Designing a minibinder for a surface-adhesin protein E-like domain

The target is a surface-adhesin protein E-like domain-containing protein from Pseudomonadota. Its binding site lies mostly on beta strands, with adjoining loops and a little helix.

Target sequence: MRAALRIAACLLAAPAWANGPWQVALETPAEVVAIDRSSLQRTGDRVSFRERRSLRGGQRDAYSQRPLREVLARRVIDCRSRHVATLSHAAFSDGDALIEHQAVRLRDAAWQPLRQDDPVFRQVCGGS

Starting binder, a helical protein of 64 residues: MSEGELRERLKRLAEKAIESDDEELNEVLAEIVKEARERMAKRDYDGAEEILDRIFKAFREALQ

In silico complex, binder last:
Amino acid sequence: MRAALRIAACLLAAPAWANGPWQVALETPAEVVAIDRSSLQRTGDRVSFRERRSLRGGQRDAYSQRPLREVLARRVIDCRSRHVATLSHAAFSDGDALIEHQAVRLRDAAWQPLRQDDPVFRQVCGGS
Amino acid sequence: MSEGELRERLKRLAEKAIESDDEELNEVLAEIVKEARERMAKRDYDGAEEILDRIFKAFREALQ
């Protein structure tokens, strides 16, 4: 009985270490997408936030041809029009090797429509 | 410094650039990160270290 309590305590402690600022919005066999809820900044209908995508598929960076493993980005969603733009991103390959980094001003950003059931939209714009 | 340490420093700089909402700073940092990454890709680790040391020096001077 006391040994079982020690094992249970060890298992419960592990989740506390996984509680970073990143909240999962989508998890599939090919990718995990998480947002940093502490980074949400609202200006009118627009909300900017940090997004982290962890990739397990065969995606490759077009320039380097290296495996694409992680993309960290700062994005903005227009919650009224349901469009998203990427303001900056960093792409990493195996071993956290940086293979791409770009930034644009908001006025130059490329906006794209979001699906009706987009899970990131739901977390960023939902409840409002 | 070692390749591993340079890679870690470059990762931290890219992450810092993404955390900032200052568009002008972000554009400057993206250019610096791009140059450092290109030096790393050519195995010019001394050149990459010089770029990173220059930006750290600028940060320290700005804090004083």

At the start, the binder's first helix lies across the target from Arg50 to Leu98, while its second follows the stretch from Leu98 to Leu106. All structures and outcomes here are computed, and none is measured by experiment. Each round makes substitutions in the best design so far, called the incumbent, and is compared with it.

Round 1. Is binding better after A17G + K34R + R37L, or not? Prediction: better, yes, and this becomes the incumbent. On the second helix, binder Leu37 gives up arginine's hydrogen bond to the target's Ile99 backbone but rests against Leu98, Ile99 and Glu100, a partly greasy patch that plausibly suits leucine. Binder Arg34 grazes target His101, where lysine had no steady partner. On the first helix, position 17 trades a faint contact with target His101 for one with Ser88. No single substitution can claim the gain.

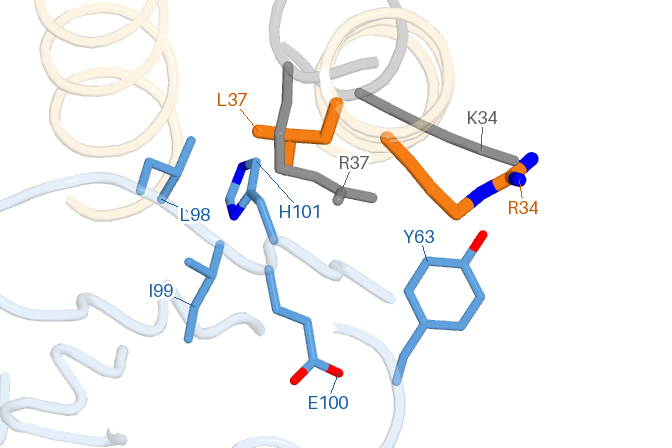
R37L and K34R beside target Tyr63 and Leu98 to His101, with old side chains gray, new ones orange and target residues blue. Each close-up shows one of several predicted models, with close polar atoms joined by dashes; some don't hold up in repeat predictions, and the text doesn't count them.

Round 2. Does binding get worse or better with K11R + D21K + V33S? Prediction: better, most likely, so all three are carried forward. The binder shifts its pose. Its Arg11 keeps lysine's contacts with target Phe92 and Asp96 and adds a salt bridge to Glu70, as a broad guanidinium group can. In the loop, binder Lys21 lies against target Gln41 and Arg74, which aspartate only brushed, and hydrogen-bonds to Gln41. Binder Ser33 retains valine's contact with target His101 and adds a hydrogen bond. The new polar links may together explain the gain.

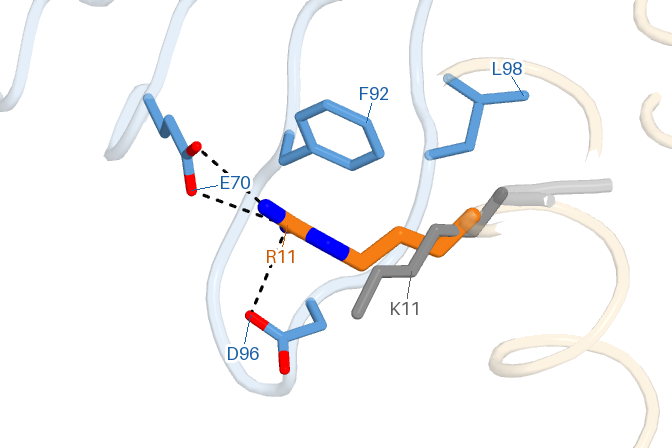
K11R with target Glu70, Phe92, Asp96 and Leu98.

Round 3. How do R7E + E19I + A48I affect the favourability of binding? Prediction: it goes down sharply, and the incumbent stays. In the incumbent, binder Arg7 rests on target Ala97 near the like-charged Arg66, Glu19 makes a backbone hydrogen bond with target Arg74, and Ala48, on the third helix, has no steady partner. Charge reversal at position 7 might look attractive, but the variant cannot be placed reliably, so the contacts cannot identify the cause.

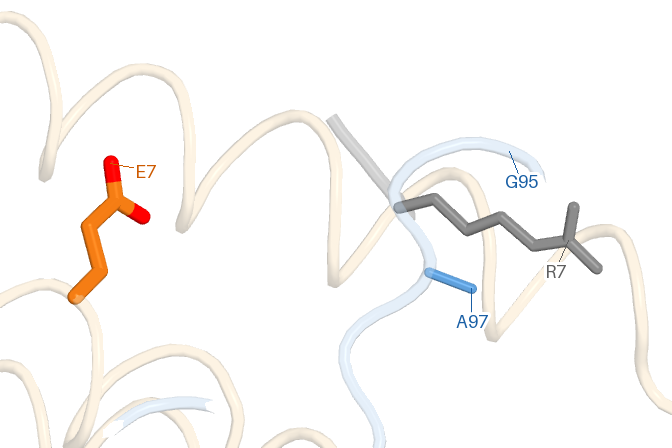
R7E near target Gly95 and Ala97, with the variant laid onto the earlier design's pose.

Round 4. Does A30Y improve binding, or not? Prediction: no, it is worse, and alanine stays. Tyrosine on the binder's second helix touches the same target residues as alanine, His101 and Gln102, while binder Leu37 loses touch with target Ile99. The bulky ring may nudge the helix away from the strand.

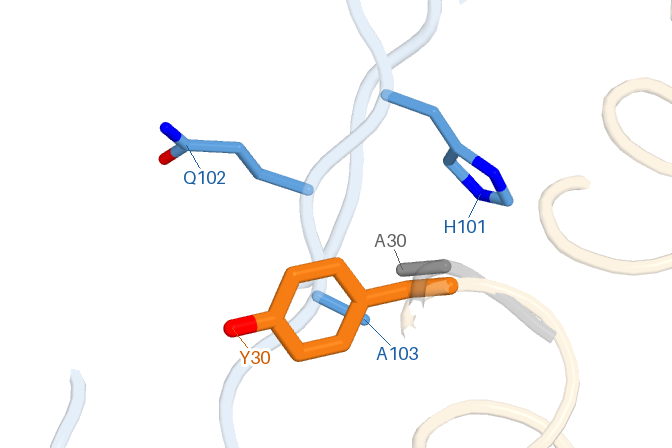
A30Y with target His101, Gln102 and Ala103.

Round 5. Is binding weaker or stronger with G17A + I18V + A30M? Prediction: much weaker, most likely, so the incumbent holds. No dependable pose emerges. In the incumbent, binder Ile18 nestles among target Arg50, Leu72 to Arg74 and Ser88 to Ala90. Valine might underfill that space, but the added bulk at binder positions 17 and 30, both near target His101, could also be responsible.

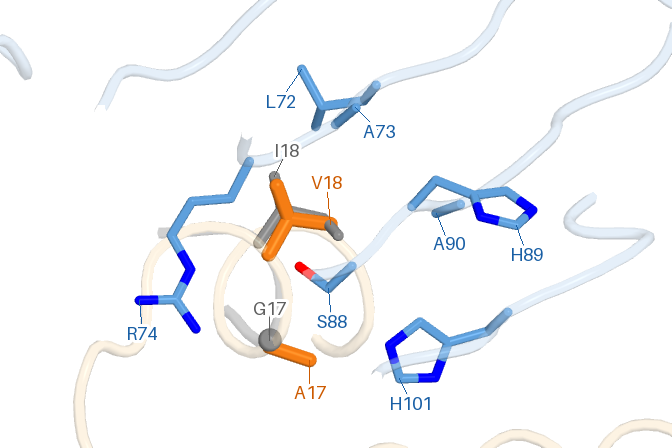
I18V and G17A with target Leu72 to Arg74, Ser88 to Ala90 and His101.

Round 6. How is the favourability of binding affected by G17A alone? Prediction: it is essentially unaffected, and glycine is retained. Like glycine, binder Ala17 only skims target Ser88 and His101. Elsewhere, binder Glu27 gains contact with target Ala103 as Ala14 loses His101. Since the methyl group is tolerated, round 5's loss probably involves I18V, A30M or a combination of substitutions.

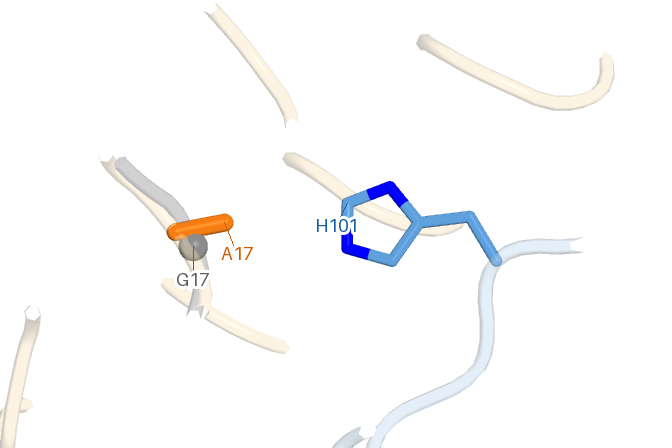
G17A beside target His101.

Round 7. Is binding better after S33A, or not? Prediction: no, it is far worse, and serine stays. Binder Ser33 touches and hydrogen-bonds to target His101, whereas alanine has no steady partner. The pose shifts, and binder Arg7, Ile18 and Leu37 lose contact with target Ala97, Arg74 and Ile99, respectively. Only a hydroxyl has been removed, which suggests that it helps hold the whole binder in register.

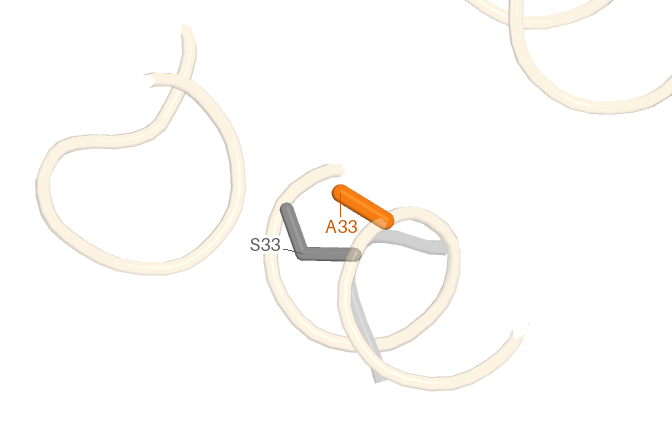
S33A, with the old binder laid onto the new pose and no target residue close enough to draw.

Round 8. Does binding get worse or better with A41R? Prediction: better, most likely, making this the new incumbent. Alanine, late in the binder's second helix, has no steady target contact. Arginine reaches a target loop, forming a salt bridge with Asp61 and lying against Tyr63, and also hydrogen-bonds to the Ile99 backbone. Its length and positive charge apparently extend the interface, outweighing a lost contact between binder Ala14 and target Leu98.

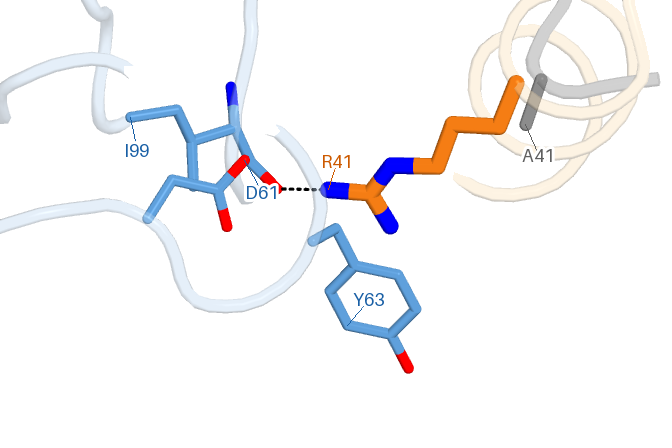
A41R with target Asp61, Tyr63 and Ile99.

Round 9. What do R11E + E27Y + R41M do to the favourability of binding? Prediction: it falls steeply, and none is kept. Binder Glu11 still touches target Phe92, but loses the salt bridges to Glu70 and Asp96 and puts a negative charge beside Asp96. Binder Tyr27 touches target Arg105 without glutamate's salt bridge. Binder Met41 keeps target Tyr63 but loses the bonds to Asp61 and Ile99. Together, these changes suggest that packing cannot replace charge pairing here.

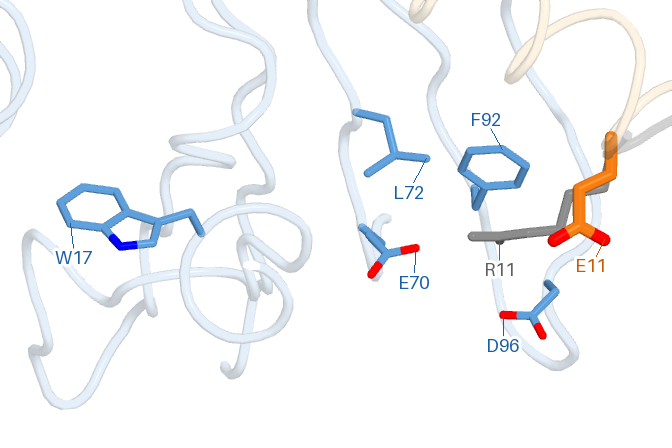
R11E with target Trp17, Glu70, Leu72, Phe92 and Asp96.

Round 10. Do A14M + G17Q + E19Q improve binding, or not? Prediction: no, it is far worse, and the incumbent stands. The variant has no trustworthy pose. In the incumbent's first helix, Ala14 touches target His101, while Gly17 and Glu19 make backbone hydrogen bonds with target Ser88 and Arg74. Larger side chains at 14 and 17 may prevent this close approach, though losing Glu19's charge beside target Arg50 could also matter.

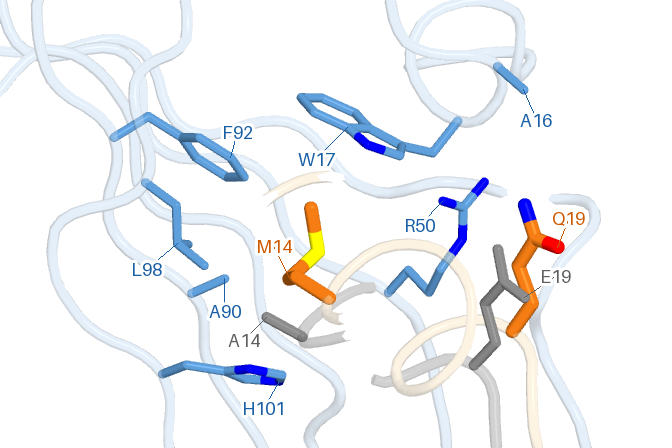
A14M and E19Q with target residues including Arg50, Ala90, Phe92, Leu98 and His101.

Round 11. Is binding weaker or stronger with L10V + E15M + L37N? Prediction: weaker, most likely, so these are dropped. Binder Val10 still touches target Leu98, and Met15 settles against Leu72, which glutamate only grazed. Binder Asn37 hydrogen-bonds to the target's Leu98 backbone but gives up leucine's contact with Ile99. Binder Ser33 also loses its packing against target His101, and Arg41 its bond to Ile99. A loosened second helix is a plausible cause, though no substitution is isolated.

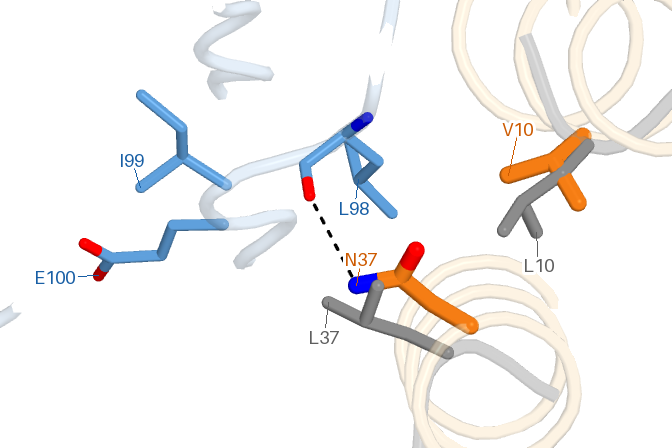
L37N and L10V with target Leu98, Ile99 and Glu100.

Round 12. How do E15M + S20E + E27Y affect the favourability of binding? Prediction: it goes down a long way, leaving the incumbent in place. Binder Met15 gains packing against target Leu72 and Phe92, but nearby Arg11 loses its salt bridges to target Glu70 and Asp96. Binder Glu20, like serine, only brushes target Arg74, and Tyr27 again forfeits the salt bridge to Arg105. As in round 9, extra nonpolar contact seems a poor trade for charge pairs.

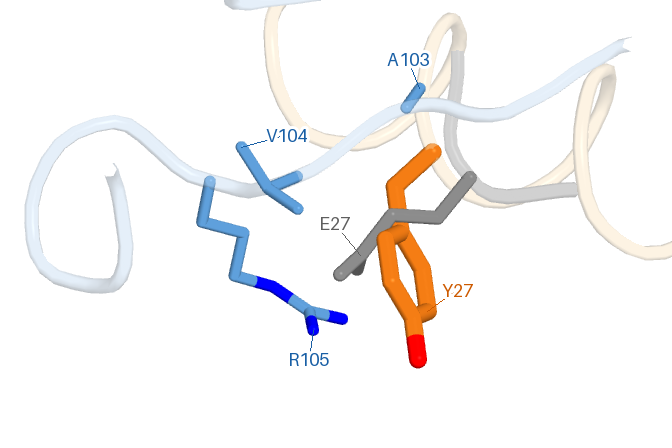
E27Y with target Ala103, Val104 and Arg105.

Round 13. Is binding better after S20K, or not? Prediction: not better, just about unchanged, so serine remains. At this binder loop position, both side chains make only glancing contact with target Arg74, which probably explains the tolerance. Binder Glu19 loses its contact with target Arg50 at little apparent cost.

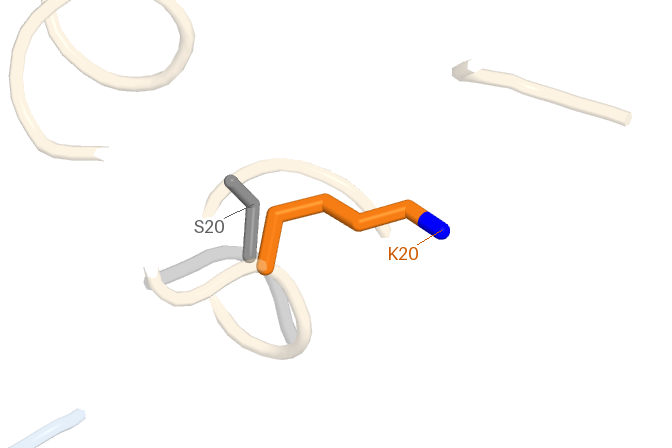
S20K, with no target residue close enough to draw.

Round 14. Does binding get worse or better with A14L + E15I + N26M? Prediction: much worse, most likely, and the incumbent is kept. The variant finds no reliable position. In the incumbent, Glu15 and Asn26 only skim target Leu72 and Ala103, while Ala14 sits against His101. As in round 10, position 14 is enlarged, so crowding there is a reasonable suspicion, but it is never tested alone.

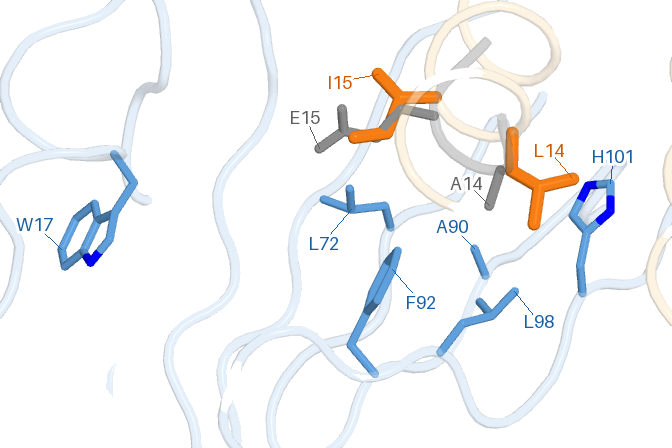
A14L and E15I with target residues including Leu72, Ala90, Phe92, Leu98 and His101.

Round 15. How is the favourability of binding affected by E23Q? Prediction: it hardly moves, and glutamate is retained. Early in the binder's second helix, Glu23 touches target Arg105 and hydrogen-bonds to the Leu106 backbone. Glutamine, whose amide can both donate and accept hydrogen bonds, instead bonds to target Ser88 and the backbones of Leu87 and Val104. Meanwhile, binder Lys21 loses its hydrogen bond to target Gln41 and its contact with Arg74. Gains and losses appear to cancel.

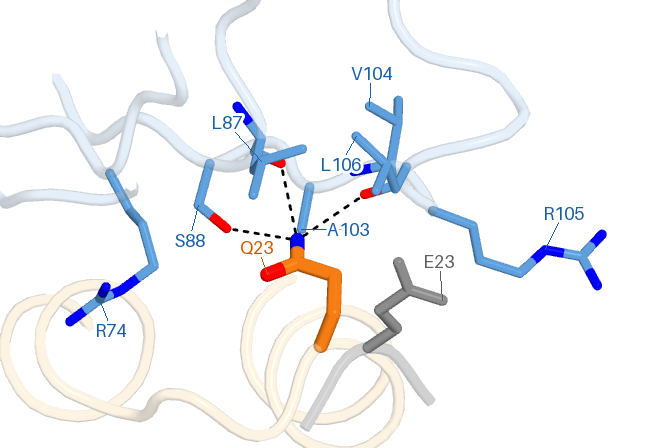
E23Q with target residues including Leu87, Ser88, Val104, Arg105 and Leu106.

Round 16. Do I18Y + E27D + L37F improve binding, or not? Prediction: no, it is far worse, and all three are discarded. No credible pose is found. Aromatic rings may be too large where binder Ile18 fits between the target's strands and Leu37 meets target Leu98 and Ile99. The shorter Asp27 might also fall short of target Arg105. These possibilities cannot be separated.

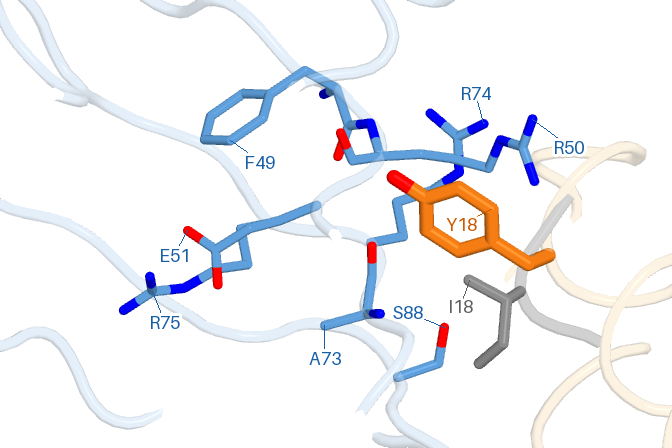
I18Y near target Arg50, Ala73, Arg74 and Ser88, with the variant laid onto the earlier design's pose.

The best design overall is the incumbent from round 8, carrying K11R + A17G + D21K + V33S + K34R + R37L + A41R. It is predicted to bind far better than the starting design, with a confidently modelled interface.

Final binder: MSEGELRERLRRLAEKGIESKDEELNEVLAEISREALERMRKRDYDGAEEILDRIFKAFREALQ

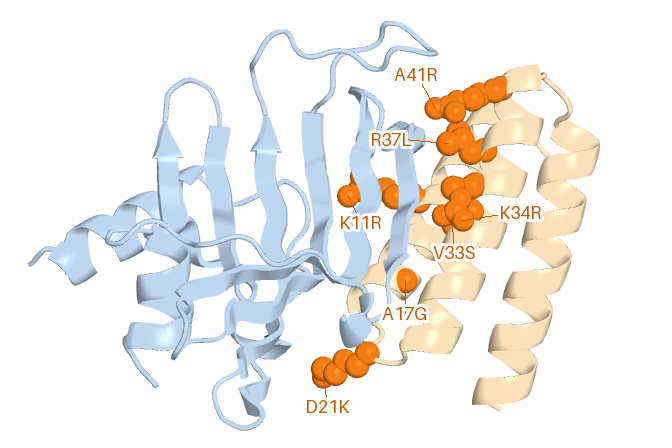
The whole final complex, with the target pale blue, the binder pale orange and side chains that differ from the start as orange spheres.

What does this target want from a binder? The predictions favor two close-fitting helices held by well-placed polar groups. The clearest evidence, from single substitutions, supports serine at binder position 33 to hydrogen-bond with target His101, arginine at 41 to reach target Asp61, Tyr63 and Ile99, and alanine over tyrosine at 30.

Less directly, the predictions favor binder Ile18 on the sheet around target Leu72 and Ala90, and Leu37 against target Leu98 and Ile99. They also favor complementary charges, with binder Arg11 facing target Glu70 and Asp96, and Glu27 facing target Arg105. Binder position 17 accepts glycine or alanine, 20 serine or lysine, and 23 glutamate or glutamine. The changes to avoid are removing the hydroxyl at 33, adding bulk at 30 and, on the evidence of combined substitutions, enlarging 14, resizing 18 or trading salt bridges for nonpolar contact.